# Tuning a nanobody against a DUF721 domain-containing protein

The target, a DUF721 domain-containing protein from the Bacteroidota/Chlorobiota group: MRRTNTEPLKDVIQRFLKIYGGDRKIKEIKLQNSWANVVGNNVDRQTEFIKISKSTFYVKLNSSVVKHELSMMKSKIIKRLNEEVGETLINEIVFL

The starting nanobody (both chains are numbered sequentially): EVQLLESGGGLVQPGGSLRLSCAASGRIRNFPRMAWFRQAPGKERELVSEIFSGGITNYADSVKGRFTISRDNSKNTLYLQMNSLKPEDTAVYYCNAVLVTVFRDLSYWGQGTLVTVSS

A model of the two together, with the target as the first chain:
Amino acid sequence: MRRTNTEPLKDVIQRFLKIYGGDRKIKEIKLQNSWANVVGNNVDRQTEFIKISKSTFYVKLNSSVVKHELSMMKSKIIKRLNEEVGETLINEIVFL
Amino acid sequence: EVQLLESGGGLVQPGGSLRLSCAASGRIRNFPRMAWFRQAPGKERELVSEIFSGGITNYADSVKGRFTISRDNSKNTLYLQMNSLKPEDTAVYYCNAVLVTVFRDLSYWGQGTLVTVSS
């Protein structure tokens, strides 16, 4: 199972956010799209979906072993994800 | 899976030009470092040029002023513009990309594209 295709939705969301001044939504999308960069291809392939709400990064993984390994690295992952967008956008990760 | 697909190699006369492309597939974008390497027959692979995600570039002395590295993040593609080609530029050119993850650094290599400079 793969997360949803973001290319057509991305175009619509970016135009909407420009019009209504929602640069936080643009940065949330960029942060989500940086997941593979931060955790690598193997972990990215096991990711079902990602959601950001109220500065919390929610992620569902297909493997309990990978979920456990990542849970021990929350601080490093948070730091790297925020670095990809150039600011502190999230402060917590929840593994679903 | 990340795959690097080079294209643009071929046979050219001395003084000619070629433009190499390297398209990166998959979900990983904006690699921290991408580079071109080359390997001539009987020689070791050598760095030709590199570009970092911040835009800093470096070139081997033998190609400065003749080669230009660039990248297009929207197409996830690395380029090498090669002008004023010389017979000593004959080599297989390889695309390289480095990704820094929370676990380890990962290095990806293309299959290579042959550039032959001969009259």

Every structure and binding effect here comes from prediction, not from measurement.

## Candidate 1

True or false: does R27S strengthen predicted binding?

Result: False; predicted binding gets weaker. In the binder's CDR1, R27 lies against target D44 and forms a salt bridge with it. Serine offers only a hydrogen bond, probably a poor trade for a charge pair. Binder E1 also loses its salt bridge to target R45, and binder V102 its contact with R80. The starting design remains the running best.

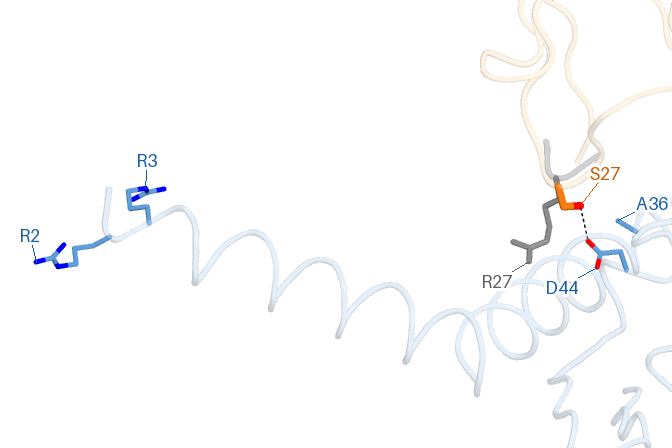
R27S near target A36 and D44, with the old side chain gray, the new one orange and target residues blue, as in all close-ups. Only one of the repeated predictions is pictured each time, with dashes for its possible hydrogen bonds; only those that persist from model to model count as bonds in the text.

## Candidate 2

Does I28Y + R29M + L99G + T101Y reduce the binder's predicted hold on the target?

Result: Yes, the predicted hold is greatly reduced, and the binder cannot be placed reliably. Before, CDR1's I28 touches target A36 and R29 makes a backbone hydrogen bond to N37, while CDR3's L99 and T101 meet N37 and V39. Tyrosines may crowd these spots and glycine may loosen the loop, but their effects cannot be separated.

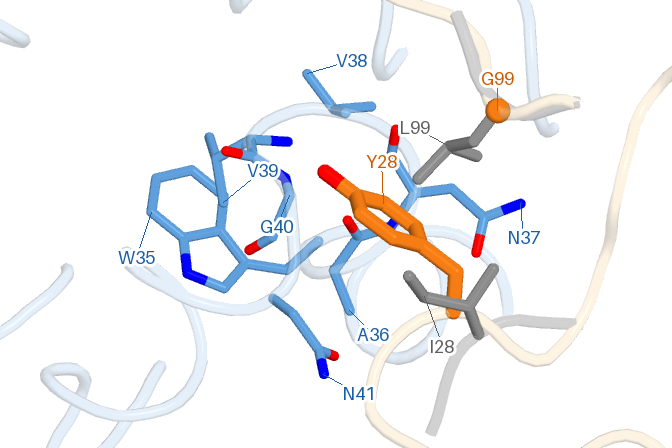
I28Y and L99G laid onto the earlier pose, near target A36, N37 and V39.

## Candidate 3

Is I28T + R29Y + L99F + V100I likely to hurt the interaction?

Result: Yes, it is predicted to hurt badly, leaving no trustworthy binding position. Three substitutions alter residues facing target A36 and N37, and the fourth alters CDR3's V100, whose backbone hydrogen-bonds to target R80. A more polar residue at 28 or extra bulk in CDR3 could be responsible.

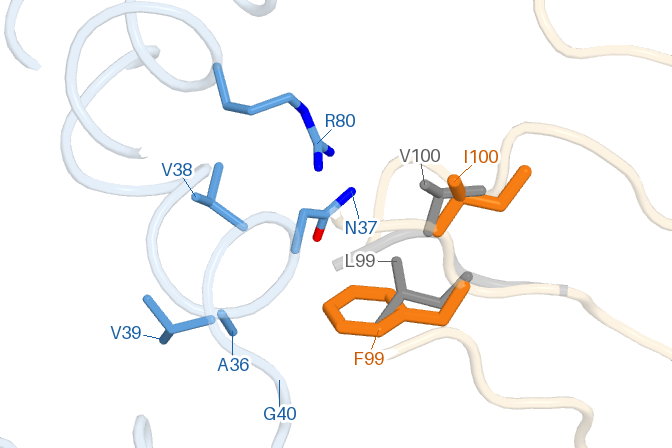
L99F and V100I laid onto the earlier pose, near target N37 and R80.

## Candidate 4

What effect does R29K + V100F + V102Q + F103R have on predicted affinity?

Result: Predicted affinity decreases, and the binder docks differently. In the running best, CDR3's V102 nestles among target M73, K76, I77 and R80, and F103 covers V43, L70 and M73. Now Q102 hydrogen-bonds to target S34 and E84, F100 settles against I13, F16, I26, I29 and K30, and K29 and R103 find no lasting partner. Polar side chains at the loop tip probably suit the original, largely hydrophobic patch poorly.

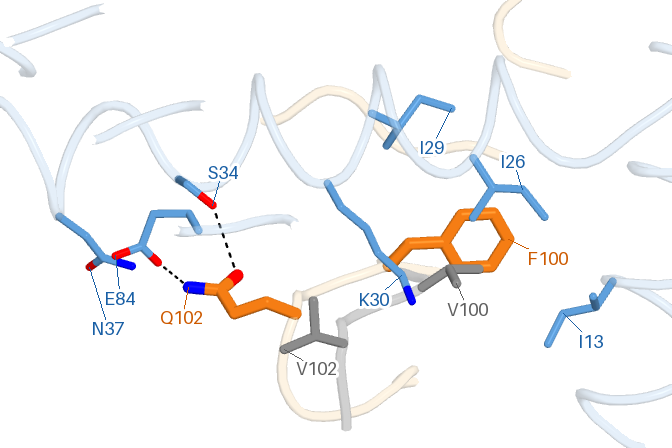
V102Q and V100F, with the old binder laid onto the new pose, near target I26, I29, S34 and E84.

## Candidate 5

True or false: does N30R strengthen predicted binding?

Result: False; predicted binding is essentially unchanged, so the substitution is not kept. CDR1's N30 only grazes target N37, and R30 makes a backbone hydrogen bond to it, while binder V102 loses touch with R80. The new charge finds no salt bridge.

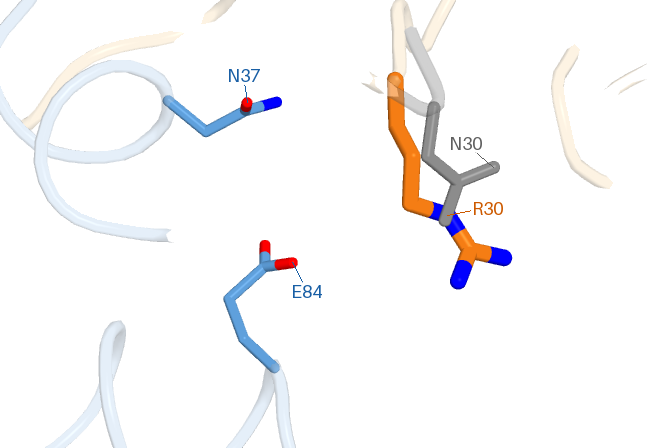
N30R near target N37 and E84.

## Candidate 6

Does I28V + P32A + G54L + R104G loosen the predicted hold?

Result: Yes, the predicted hold is reduced, and the docking becomes uncertain. Of these binder residues, only I28 has a steady contact, with target A36, and valine shortens its reach. P32 in CDR1, G54 in CDR2 and R104 in CDR3 could still matter indirectly, since adding or removing proline and glycine changes how loops bend.

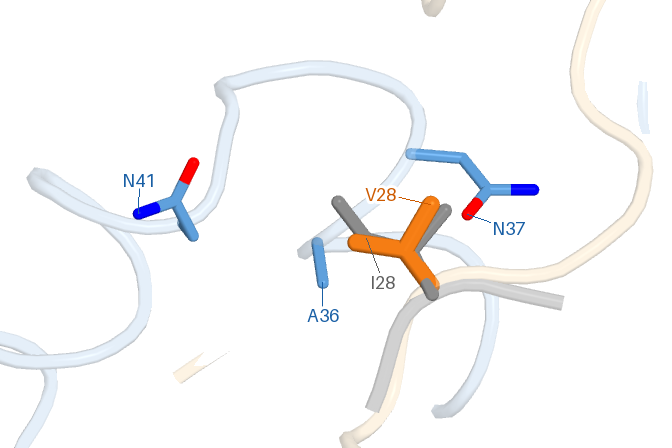
I28V near target A36, N37 and N41.

## Candidate 7

Is V102L likely to hurt the interaction?

Result: Yes, the predicted harm is large, with no dependable pose left. Binder V102 sits among target M73, K76, I77 and R80, and its backbone hydrogen-bonds to K76 and to the backbone of V38. Leucine is also hydrophobic, but it is longer and branches farther out. The site appears to need valine's compact shape, perhaps so that the backbones can meet.

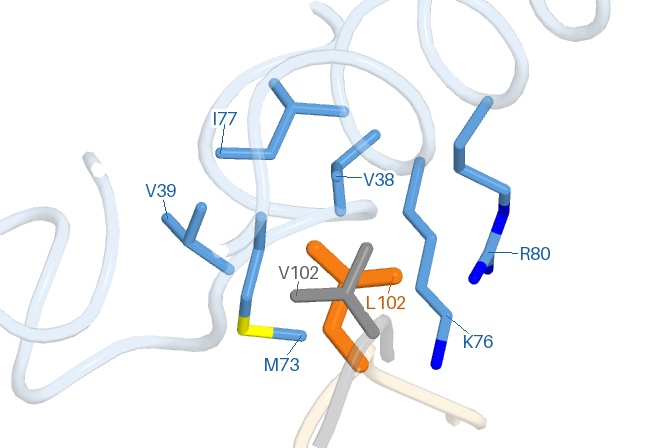
V102L among target V38, M73, K76, I77 and R80.

## Candidate 8

How does I28S + L99A + V100L + T101V affect predicted affinity?

Result: Predicted affinity falls sharply, and the model cannot settle on a placement. Serine and alanine shrink the binder side chains that meet target A36 and N37. The other substitutions reshape the CDR3 stretch touching R80 and V39. Lost hydrophobic contact is a plausible cause, though no substitution is isolated.

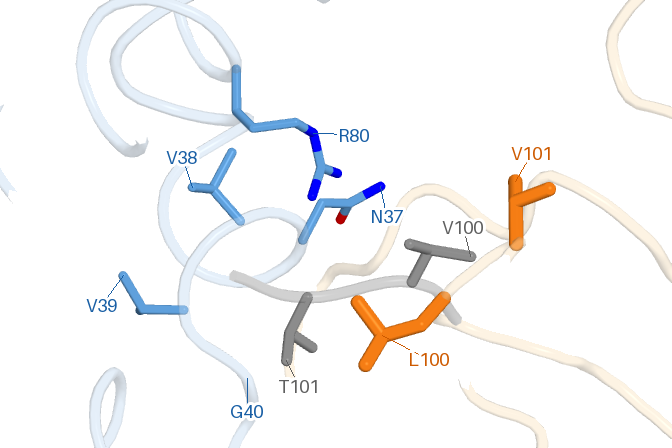
V100L and T101V laid onto the earlier pose, near target V39 and R80.

## Candidate 9

True or false: does R29Y + N30S + P32N + F103L strengthen predicted binding?

Result: True, predicted binding improves, and this becomes the running best. In CDR1, Y29 keeps the backbone hydrogen bond to target N37, S30 adds one, and N32, like the proline, stays clear of the target. L103 touches L70, less than the phenylalanine covered, and V102 loses contacts with M73, K76 and R80. Meanwhile, binder V2 and Y108 come to rest against target N41. A favorable reseating may explain the gain, but the credit belongs to the whole set.

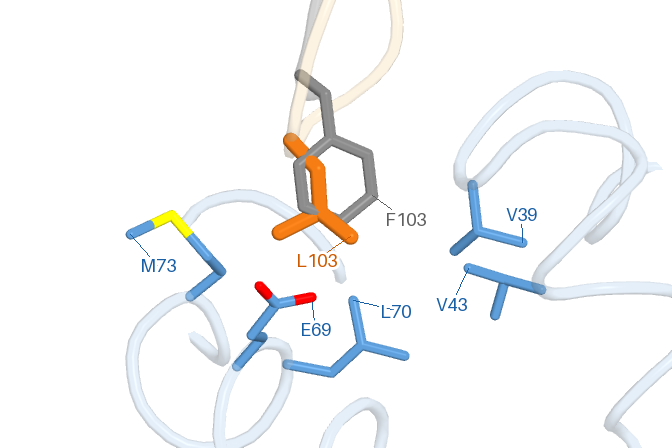
F103L near target V43, L70 and M73.

## Candidate 10

Does I28V + Y29M + L103W + Y108W reduce the predicted hold?

Result: Yes, the predicted hold is much reduced, and no convincing complex emerges. The CDR1 substitutions alter residues facing target A36 and N37. Tryptophan may be too large for L103's place beside L70. CDR3's Y108 both leans on and hydrogen-bonds to target N41, and tryptophan there lacks its hydroxyl. Any of these could contribute.

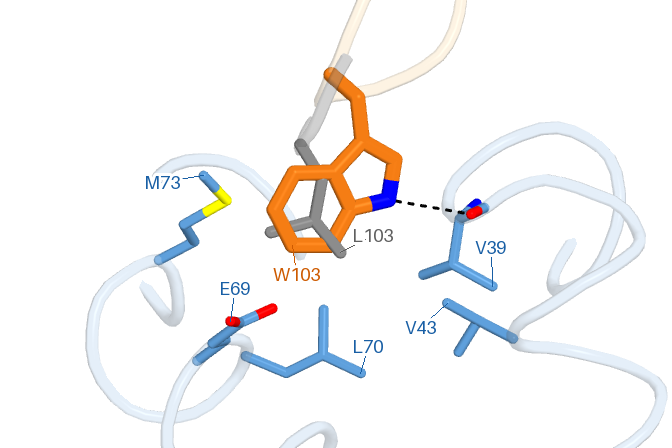
L103W near target V43, L70 and M73.

## Candidate 11

Would you expect R27Y to hurt the interaction?

Result: Yes, it is predicted to hurt severely, and the binder's position becomes unreliable. Tyrosine supplies bulk and a hydroxyl, but cannot replace R27's salt bridge to target D44. Together with R27S, this suggests that the positive charge matters here.

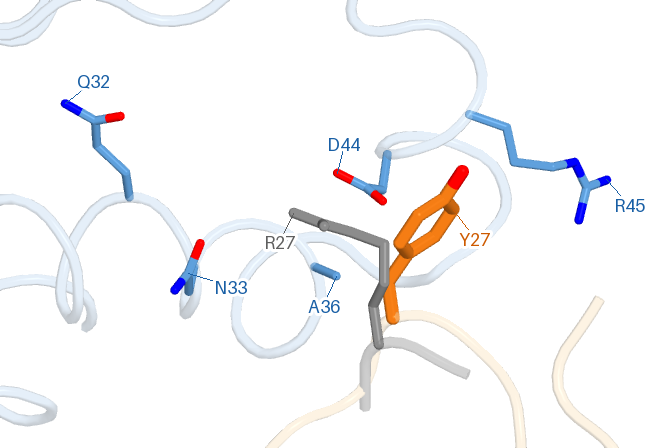
R27Y near target A36, D44 and R45.

## Candidate 12

What does I28S + Y29I + L99M + L106N do to predicted affinity?

Result: Predicted affinity decreases greatly, with no credible docking. Binder I28, Y29 and L99 together meet target A36 and N37, while CDR3's L106 just brushes G40 and N41. Reshaping so much of this face may spoil its fit, but the cause cannot be narrowed further.

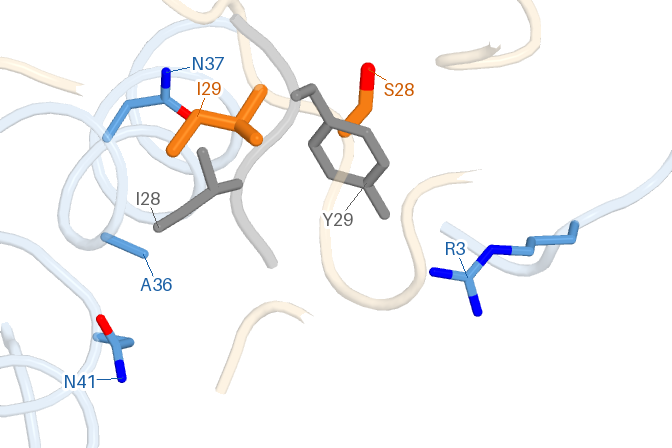
Y29I and I28S laid onto the earlier pose, near target A36, N37 and N41.

## Candidate 13

True or false: does I28A + S30D + V102L + L106D strengthen predicted binding?

Result: False; predicted binding gets far weaker, and the placement is doubtful. V102L, beside target K76 and I77, is already costly alone in the starting design and may be enough. Alanine also trims the side chain facing A36, and the aspartates bring charges near the uncharged N37, G40 and N41.

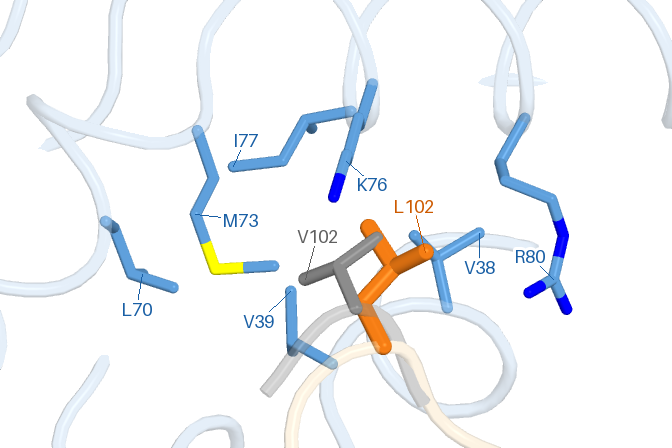
V102L near target V38, M73, K76 and I77.

## Candidate 14

Does F52T reduce the binder's predicted hold?

Result: No, the predicted hold becomes firmer, and this candidate becomes the running best. Neither phenylalanine nor threonine at this CDR2 position keeps in touch with the target, so direct contacts do not explain the gain. The smaller, more polar side chain might let neighboring loops settle differently.

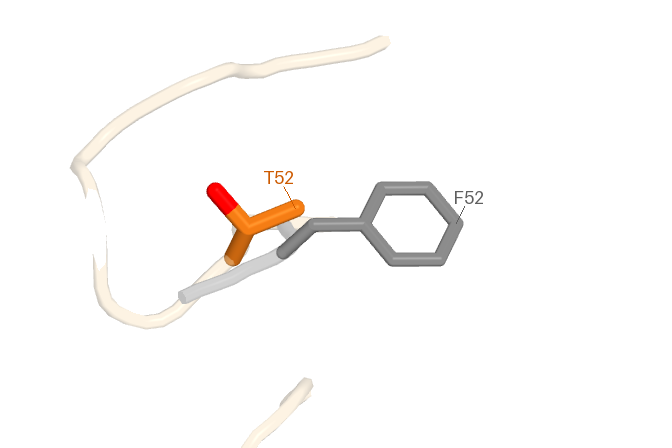
F52T, with no target residue close enough to be drawn.

## Candidate 15

Is I28T + L103Y + R104G + S107D likely to hurt the interaction?

Result: Yes, the predicted damage is large, and the binder has no well-defined position. In the running best, I28 meets target A36 and L103 meets L70 and M73, so both substitutions bring hydroxyls to nonpolar partners. R104 only skims target E69, and CDR3's S107 has no regular partner. Added polarity or a floppier loop could be at fault.

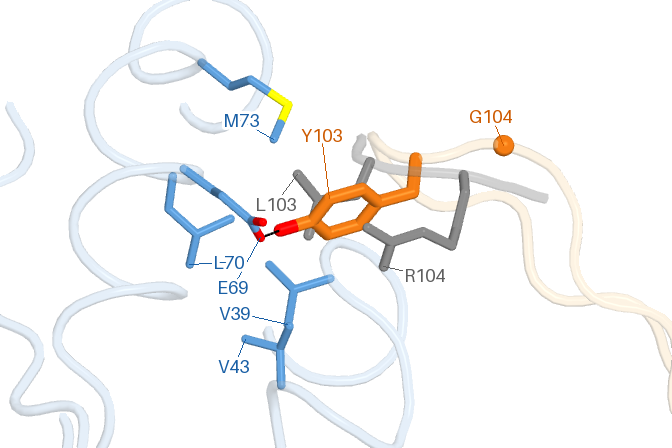
L103Y and R104G near target E69, L70 and M73.

## Candidate 16

How does L99S + V102I + L103P + L106F change predicted affinity?

Result: Predicted affinity drops steeply, without a reliable pose. All four lie in CDR3. Isoleucine enlarges the residue fitted against target M73, K76 and I77, and proline constrains the backbone beside its hydrogen bond to V38. Serine shrinks the side chain at N37, and phenylalanine adds bulk near G40 and N41. A distorted loop tip is one reasonable reading.

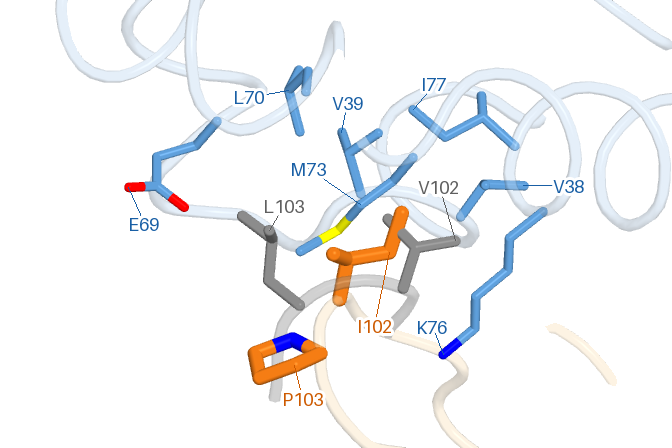
V102I and L103P near target V38, L70, M73 and I77.

## Candidate 17

True or false: does I28P + Y29K + R33Q + I56S strengthen predicted binding?

Result: False; predicted binding gets much weaker. In the running best, Y29 lies against target S34 and N37, hydrogen-bonds to S34 and E84, and bonds to N37 through the backbone. K29 holds none of this. P28 reaches N37 and N41 as well as A36, but binder V2 no longer rests on N41, nor R27 on D44. Positions 33 (CDR1) and 56 (CDR2) stay off the target. Losing the tyrosine's network probably contributes.

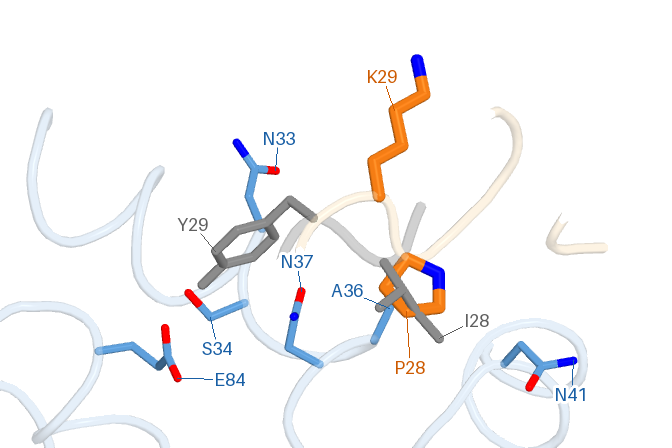
I28P and Y29K near target S34, A36, N37 and E84.

## Candidate 18

Does I28L reduce the predicted hold?

Result: Yes, the predicted hold is greatly reduced. Leucine has the same atoms as isoleucine, yet it leaves target A36 and only grazes N37. Binder Y29 shifts onto A36, giving up S34 and its backbone hydrogen bond to N37. Isoleucine's particular shape seems to position its neighbor, which fits the losses in every other candidate that replaces it.

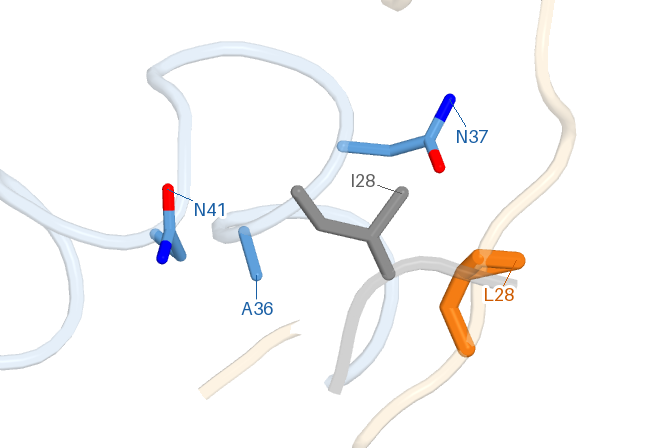
I28L near target A36, N37 and N41.

## Candidate 19

Would you expect I28P + I56T + L103F + R104G to hurt the interaction?

Result: Yes, it is predicted to hurt greatly. F103 adds target V43 to the L70 and M73 contacts, but P28 comes away from the target. Binder Y29 leaves S34 for A36 and N41, and V2 loses N41. G104 gives up a faint touch on E69, and position 56 remains uninvolved. The resemblance to I28L suggests, without proving, that a displaced CDR1 is responsible.

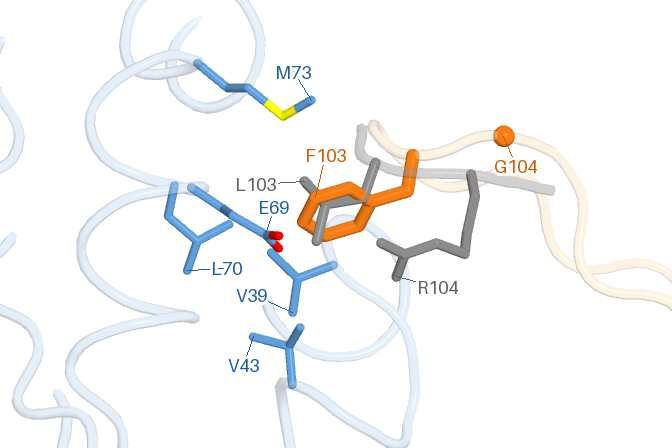
L103F and R104G near target V43, E69, L70 and M73.

## What this target wants from a binder

The best design overall is candidate 14, which carries R29Y + N30S + P32N + F52T + F103L. It is predicted to bind far better than the start, with moderate confidence in the modelled interface.

Final sequence: EVQLLESGGGLVQPGGSLRLSCAASGRIYSFNRMAWFRQAPGKERELVSEITSGGITNYADSVKGRFTISRDNSKNTLYLQMNSLKPEDTAVYYCNAVLVTVLRDLSYWGQGTLVTVSS

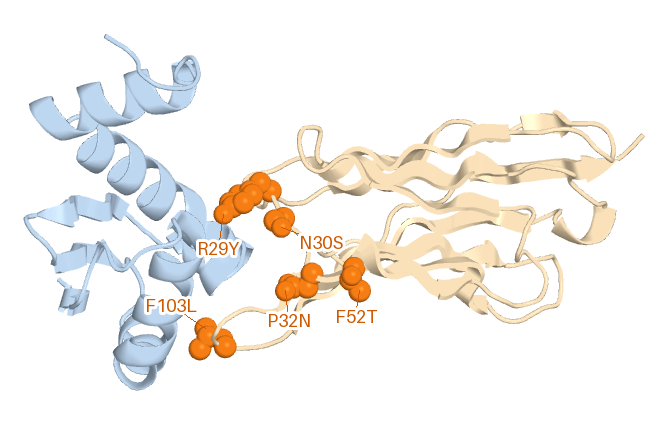
The whole final complex, with the target pale blue, the binder pale orange and side chains that differ from the start as orange spheres.

In CDR1, the predictions favor a positive R27 opposite target D44 and isoleucine at 28 against A36. These two and V102 have the firmest support, since each is replaced on its own. The best design also has Y29, whose ring and hydroxyl suit target S34, N37 and E84, and S30, which bonds to N37 through the backbone.

In CDR3, they favor compact V102 against target M73, K76 and I77, its backbone paired with V38, and a hydrophobic residue such as L103 against L70 and M73. Binder L99, V100 and T101 meet target N37, R80 and V39. At the edge, binder E1 pairs with target R45, while V2 and Y108 flank N41. Away from the interface, threonine is favored over phenylalanine at 52.

The predictions argue against removing the charge at 27 and against even conservative swaps at 28 or 102. They also disfavor polar residues, tryptophan or proline at the CDR3 tip, although that evidence comes only from combined substitutions.